# Designing a nanobody against a Gordonia ABM domain-containing protein

The starting design is a nanobody (VHH) whose CDR2, CDR3 and neighbouring framework lie across a largely helical face of an ABM domain-containing protein from Gordonia. All structures and binding effects here are computed predictions, not experimental measurements.

Target sequence: MNENEIVMIATFPNIPEENVAAFTAAVAESLDAVRTEKGNLQYDWFMDDDRSRCVVLERYRDAAAVVEHVGNVAEVLPRLAQLGGGVEIDVLGTLPADLHAALESRVRAIHGLVAGK

Starting nanobody: EVQLQESGGGLVQAGGSLRLSCAASGSISGSQDMGWYRQAPGKQREVVAVILAGGTQLYVDSVKGRFTISRDNAKNTVYLQMNSLKPEDTAVYYCNVFSRALFEPDEWGKGTLVTVSS

The predicted pose of the binder on its target:
């Protein structure tokens, strides 16, 4: 991972069966919203076998790409969270100090890069 | 309660400039994270630029080098200087608190219309 890159791991921990169709439609909407994000390097959606839990692996070129992404999904993310039992976000990477502060109360955890291959 | 008022929009020729203003009051202080957003007809609202509490400025790729976000804390006002305007910049422009938009976007103002003619 390049030192400027940011990884976000979003988890929707509980998708009731009655919500799966609406959740899946909102996933498609999210993918449409991000198609023009040149700084979005990876955006992959994973579900467990029961379709009750969803994990998203997101990789961004830099902090500006994160900002662009959160702006593009601002309307669909709350719907995903309502359908999926909330949303838990972990951030991996080195952020500008004031972006770190801005996200700190909104995400579950932020971990800085200390080593890589 | 958040109170936001956008101004400074108008009709401008391609290549021209405009300066937008966002006056904030109520529970928003001049040290809050603020963002400018825009919505073109038939499109979703998108972030354009943010200025964070510590002064960090971040821009989306489409406006980098052309737009500048700034703040006057004494006036509780955030500005967007838009230079080298293109027809694709035509939109209603809104300001809002950036960090709240991650999960629950706050109430939006009326915005200010920017029209860039070719």
């Amino acid at each position: 991972m390049n030192e400027n890159e940011i990884v976000m791991i979003a988890t929707f921990p509980n998708i009731p069966e009655e919500n799966v169709a609406a959740f899946t439609a909102a996933v498609a909407e999210s993918l449409d919203a991000v198609r023009t994000e040149k700084g979005n390097l990876q955006y992959d959606w994973f579900m467990d076998d029961d379709r009750s839990r969803c994990v998203v692996l997101e990789r961004y070129r830099d902090a500006a790409a994160v900002v662009e992404h959160v702006g593009n999904v601002a309307e669909v993310l709350p719907r995903l969270a309502q359908l999926g039992g909330g949303v838990e976000i972990d951030v991996l990477g080195t952020l500008p100090a004031d972006l770190h502060a801005a996200l700190e109360s909104r995400v579950r955890a932020i971990h800085g890069l200390v080593a890589g291959k | 309660e958040v109170q936001l008022q956008e101004s400074g929009g108008g009709l401008v020729q391609a290549g021209g400039s405009l300066r937008l203003s966002c006056a904030a009051s109520g529970s928003i202080s001049g040290s809050q994270d603020m963002g400018w957003y825009r919505q073109a007809p038939g499109k979703q609202r998108e972030v354009v630029a943010v200025i964070l509490a510590g002064g960090t400025q971040l821009y989306v790729d489409s406006v980098k080098g052309r737009f500048t976000i700034s703040r006057d804390n004494a006036k509780n006002t955030v500005y967007l200087q838009m230079n080298s305007l293109k027809p694709e910049d035509t939109a209603v422009y809104y300001c809002n608190v950036f960090s709240r938009a991650l999960f629950e976007p706050d109430e939006w103002g009326k915005g200010t219309l920017v029209t860039v003619s070719s």

Both chains are numbered sequentially, without an antibody numbering scheme. CDR2 hydrogen-bonds to target D98 and covers target A63, A64 and V67, while CDR3 reaches target V70, P78, I89 and R106. Every mutation is in the binder, and each design is compared with the working design, the best found up to that point.

## Design 1: L58Y and P105L

In CDR2, L58 rests on target A63, A64 and V67; in CDR3, P105 lies against target P78. With both mutated, predicted affinity is severely compromised. No reliable binding pose emerges, so contacts cannot show which mutation is responsible.

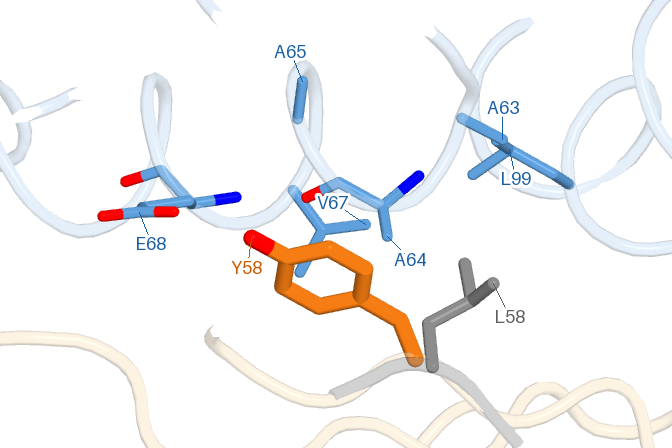
L58Y overlaid on the earlier pose near target A63, A64 and V67, with the old side chain gray, the new one orange and target residues blue. Only one of the repeated predictions is pictured each time, with dashes for its possible hydrogen bonds; the text counts only contacts that most of the models share.

## Design 2: A101N

Binder A101, in CDR3, only grazes target A74. With asparagine in its place, the modelled binder appears to underperform the working design. N101 brushes target R106, while binder F98 loses target V67 and V70 and binder V47 loses target G71. A marginal contact seems to come at the cost of useful hydrophobic packing.

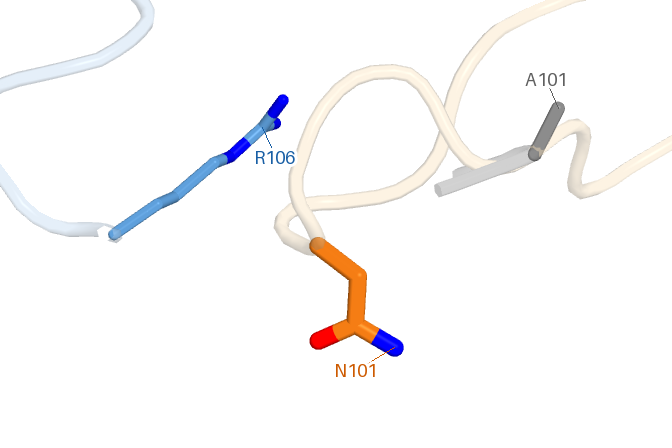
A101N beside target R106, with the old binder overlaid on the new pose.

## Design 3: L58Y, E104K and P105L

The mutations of design 1 are joined by a charge reversal at binder E104, which has no stable target contact. This binder likely ranks far below the working design in predicted affinity. Its pose is again uncertain, so the lysine does not rescue the pair.

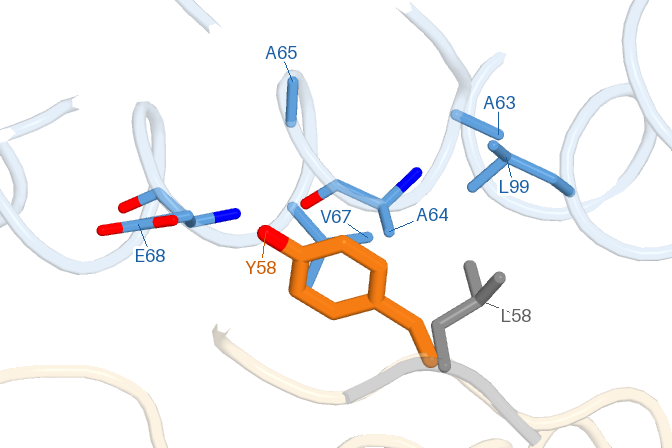
L58Y overlaid on the earlier pose near target A63, A64 and V67.

## Design 4: A101N, L102F and P105L

These CDR3 mutations replace A101, near target A74; L102, against target V70 and R106; and P105, against target P78. The result is predicted to be a much looser binder, and it cannot be placed with confidence. Every unplaced design so far contains P105L, hinting that the rigid proline helps shape the loop.

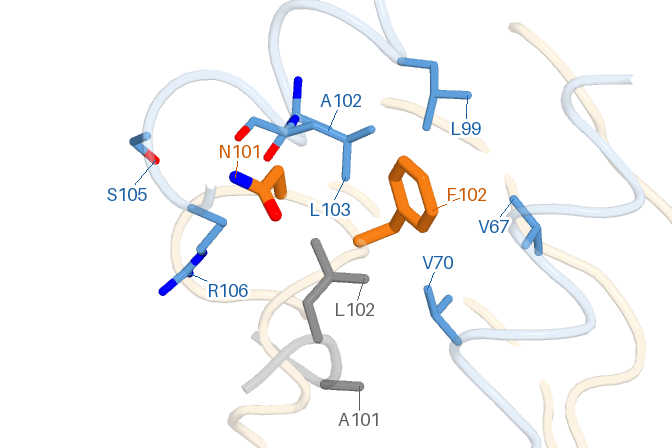
L102F and A101N overlaid on the earlier pose near target V70, L103 and R106.

## Design 5: L52I, G55R and F103Y

Binder L52 touches target D98 and L99, G55 makes a backbone hydrogen bond to target D98, and F103 contacts target V87, I89 and R106. Relative to the working design, these mutations sharply lower predicted affinity. No dependable pose remains. Losing glycine's flexibility or burying a hydroxyl could be costly, but the effects cannot be separated.

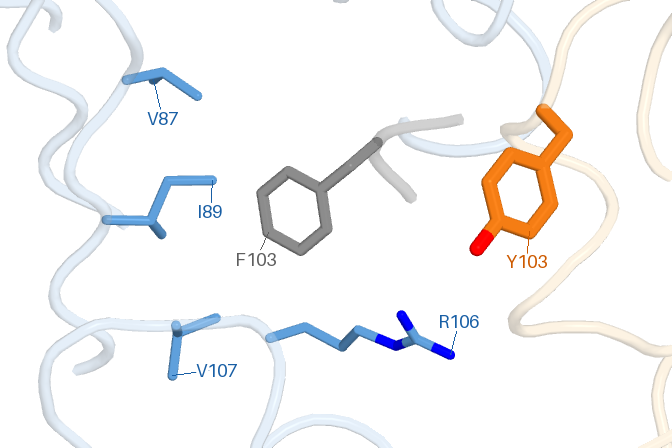
F103Y overlaid on the earlier pose near target V87, I89 and R106.

## Design 6: R100F, A101N and L102F

Binder R100 only skims target R106, A101 grazes target A74, and L102 meets target V70 and R106. With all three replaced, predicted affinity is improved, and this becomes the working design.

F100 settles among target V70, L99, A102 and L103, F102 reaches target L77, I89 and R106, and N101 lightly touches target R106. Filling this hydrophobic surface plausibly outweighs the loss of backbone hydrogen bonds from binder G54 and S99. R100F is the mutation absent from design 4, but that design also carried P105L, so the credit belongs to the group.

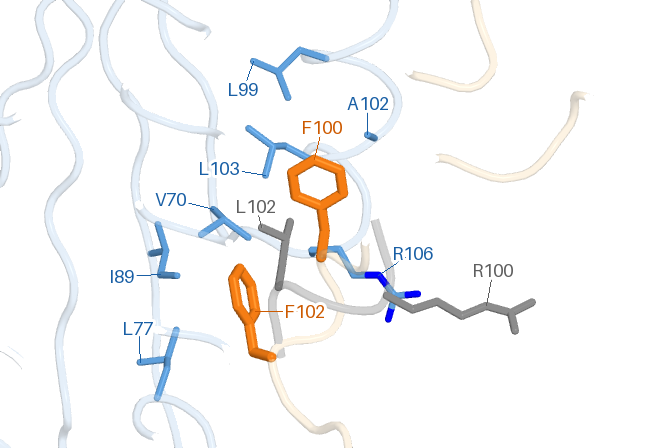
L102F and R100F among target V70, L77, I89, L99 and L103.

## Design 7: L58Y

Binder L58, on target A63, A64 and V67, is now mutated alone. With tyrosine in place, the binder is predicted to outbind the working design, and the mutation is kept.

Y58 touches the same residues, and its flat ring may cover these small side chains more fully. Framework Y37, Q44 and V47 also gain contacts, although binder G55 loses its hydrogen bond. This casts further suspicion on P105L in design 1, though the CDR3 sequence has since changed.

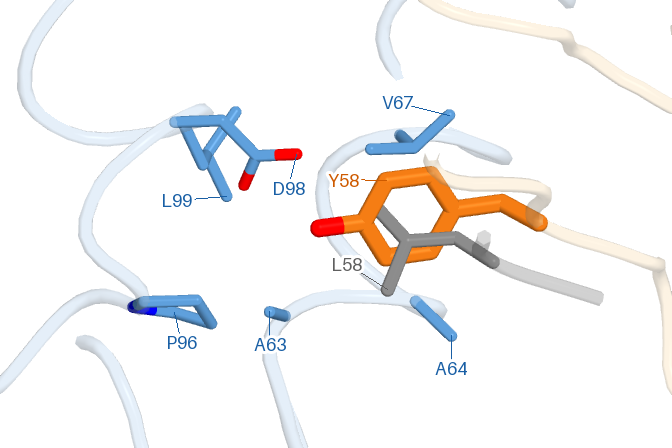
L58Y against target A63, A64 and V67.

## Design 8: F103K

In the working design, binder F103 makes only slight contact with target P78. With lysine here, the binder likely ranks alongside the working design in computed affinity, and phenylalanine stays. K103 just reaches target A74 and P78, suggesting that the position is exposed enough in this pose to accept a charge.

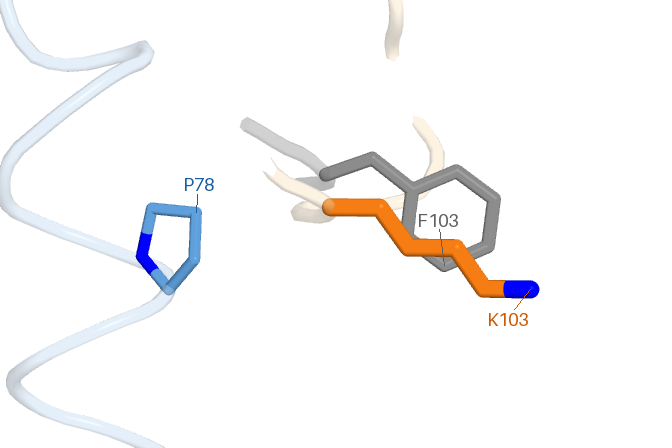
F103K near target P78.

## Design 9: Y58W and E104Y

Binder Y58 covers target A63, A64 and V67, while E104 grazes target P78. Enlarging both gives a far looser predicted binder. Without a trustworthy pose, contacts offer no explanation.

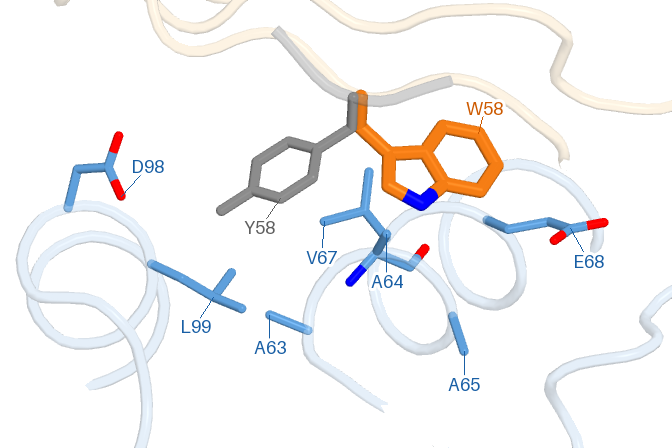
Y58W overlaid on the earlier pose near target A63, A64 and V67.

## Design 10: Y58W and P105L

Tryptophan again replaces Y58, now paired with a mutation of binder P105, which lightly touches target A74. The pair lowers predicted affinity from the working design's level. W58 keeps the tyrosine's partners and L105 sits more firmly on target A74, so the contacts do not explain the decline. A bulkier ring or a more flexible loop could contribute.

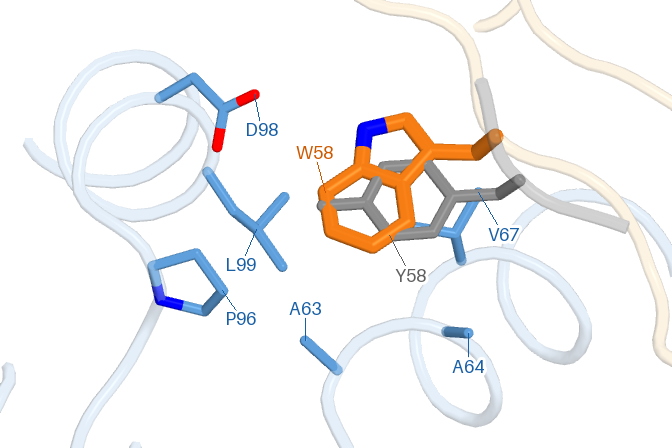
Y58W against target A63, A64 and V67.

## Design 11: Y58I and F98Y

Binder Y58 lies over target A63, A64 and V67, and F98 over target V67, V70 and G71. With both mutated, predicted affinity is severely compromised and the pose becomes uncertain. Isoleucine may cover its patch poorly, or the hydroxyl of Y98 may not suit a nonpolar site.

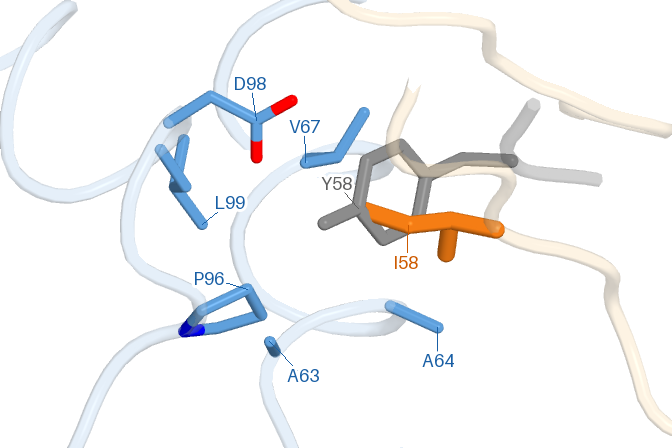
Y58I near target A63, A64 and V67.

## Design 12: L52A, N101D and F102S

Binder L52 touches target D98, N101 now hydrogen-bonds to target R106, and F102 contacts target L77 and I89. With these mutations, the modelled binder appears to underperform the working design by a wide margin. It adopts a different pose, where A52 grazes target A21 and neither D101 nor S102 has a lasting contact. Removing two hydrophobic side chains probably weakens the original anchoring.

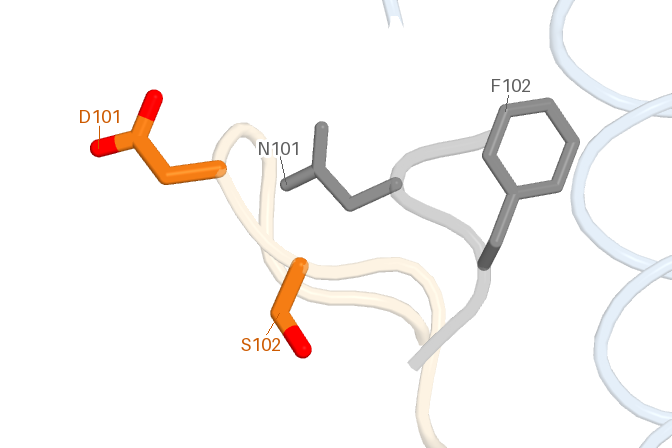
F102S and N101D, with the old binder overlaid on the new pose and no target residue close enough to draw.

## Design 13: F98N, N101D and F102T

Polar residues replace binder F98, on target V67, V70 and G71, and F102, on target L77 and I89, while N101, beside target R106, becomes acidic. This binder likely ranks far below the working design in predicted affinity. N98 loses its hold, T102 only skims target R106, and D101 makes a backbone hydrogen bond to that arginine. The bond seems a poor substitute for two buried rings.

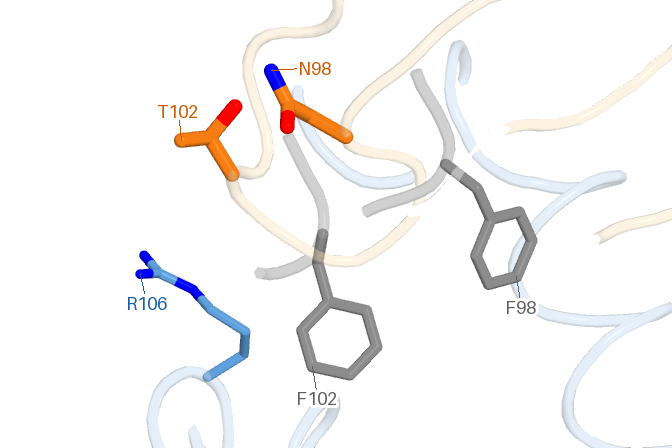
F102T and F98N with target R106, the old binder overlaid on the new pose.

## Design 14: L52P and F100D

Binder L52 contacts target D98, and F100 nestles among target V70, L99, A102 and L103. Mutating both yields a much looser predicted binder. The pose changes, with P52 on target A21 and D100 without a steady partner. Aspartate would be costly to bury in the phenylalanine's site, and proline may also distort CDR2.

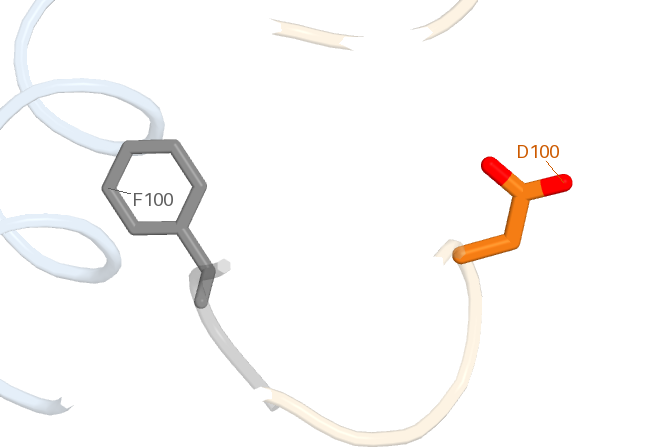
F100D, with the old binder overlaid on the new pose and no target residue close enough to draw.

## Design 15: E104K and D106P

Both CDR3 acids are peripheral: E104 grazes target P78, and D106 has no consistent contact. Replacing them raises predicted affinity, and this becomes the working design.

P106 lies against target A74 and E75, binder P105 meets target P78, and K104 only brushes target A74 and P78. Proline may stiffen the loop while adding contact, and removing two negative charges may ease repulsion from target E75.

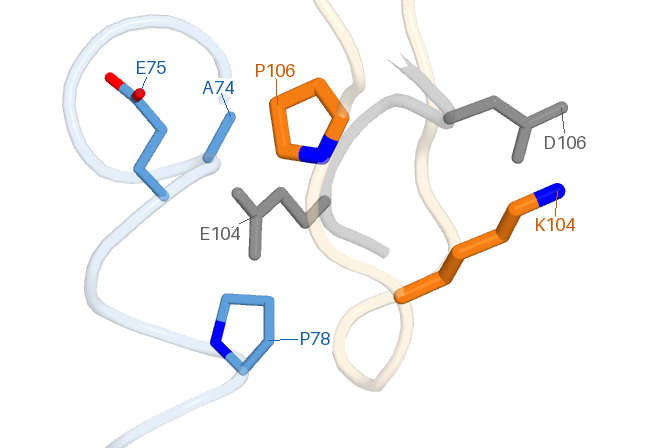
D106P and E104K near target A74, E75 and P78, with the old binder overlaid on the new pose.

## Design 16: T56N and Y58L

Binder T56 hydrogen-bonds to target D98, and Y58 covers target A63, A64 and V67. With both mutated, predicted affinity is compromised. N56 preserves the bond, but L58 does not reach target A63, and binder Q44 loses target D32. The reduced coverage agrees with design 7, although T56N may share the cost.

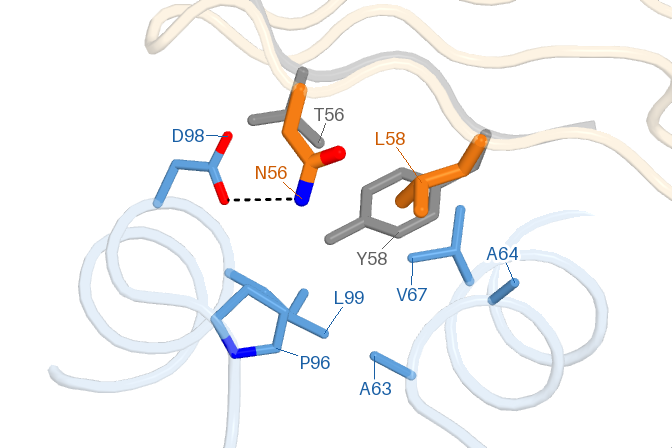
Y58L and T56N near target A63, A64, V67 and D98.

## Design 17: K104V

Binder K104 lightly touches target A74 and P78. With valine in place, the modelled binder appears to match the working design, which is retained. V104 makes the same faint contacts, so the gain in design 15 probably comes from the proline or the removal of acids rather than from the positive charge.

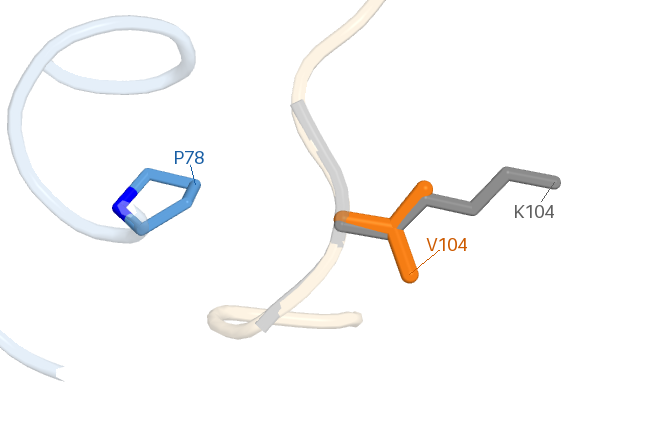
K104V near target P78.

## Design 18: Y58R

Arginine replaces the binder's ring over target A63, A64 and V67. This binder likely ranks far below the working design in computed affinity. R58 keeps target V67 and forms a salt bridge with target D98, but leaves both alanines, while binder N101 loses its packing against target R106. The salt bridge apparently cannot repay the lost nonpolar coverage.

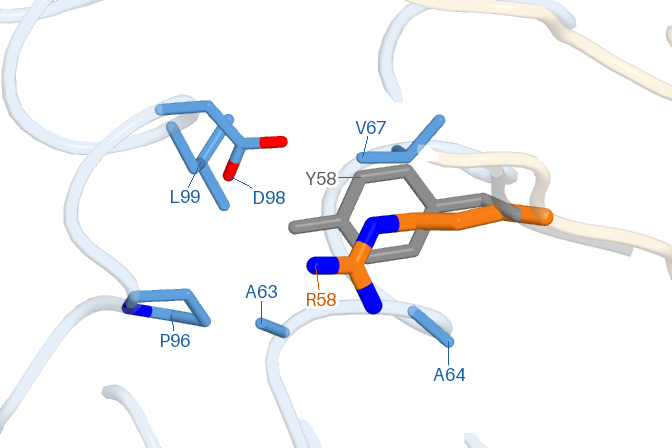
Y58R near target A63, A64, V67 and D98.

## Design 19: F100E and F102Y

Binder F100 contacts target V70, L99, A102 and L103, and F102 contacts target V70, L77, I89 and R106. The double mutant is predicted to be a far looser binder, so the working design stands. E100 merely skims target R106, Y102 loses target V70 and I89, and the salt bridge from binder R45 to target E75 disappears. As in design 14, an acid at position 100 leaves the hydrophobic site, though the added hydroxyl may also matter.

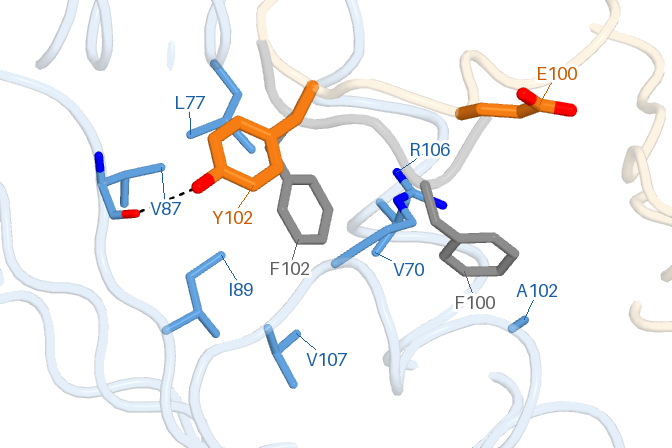
F102Y and F100E near target V70, L77, I89 and R106.

## The resulting nanobody

The best overall is design 15, carrying L58Y, R100F, A101N, L102F, E104K and D106P. It is predicted to bind far better than the starting design, with a confidently modelled interface.

Final nanobody: EVQLQESGGGLVQAGGSLRLSCAASGSISGSQDMGWYRQAPGKQREVVAVILAGGTQYYVDSVKGRFTISRDNAKNTVYLQMNSLKPEDTAVYYCNVFSFNFFKPPEWGKGTLVTVSS

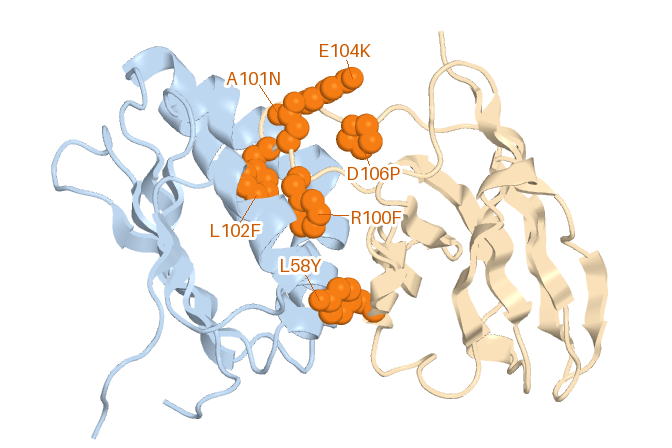
The final complex, with the target pale blue, the binder pale orange and side chains that differ from the start shown as orange spheres.

## What this target wants from a binder

The predictions favor aromatic coverage of the target's nonpolar surface. Binder F98, F100 and F102 surround target V70 and extend to target V67, L77, I89, L99 and L103, although their individual contributions are not isolated. The clearest single preference is for tyrosine at binder position 58, over target A63, A64 and V67.

At the rim, the favored design has prolines at binder positions 105 and 106, along target A74, E75 and P78. It also keeps a hydrogen bond from binder T56 to target D98, and salt bridges from binder R45 to target E75 and from binder D61 to target R61. Binder positions 103 and 104 seem more permissive, accepting lysine and valine respectively.

The predictions argue against charged or small polar residues at the aromatic positions, and against combinations containing P105L. Above all, they disfavor giving up hydrophobic packing for an isolated hydrogen bond or salt bridge.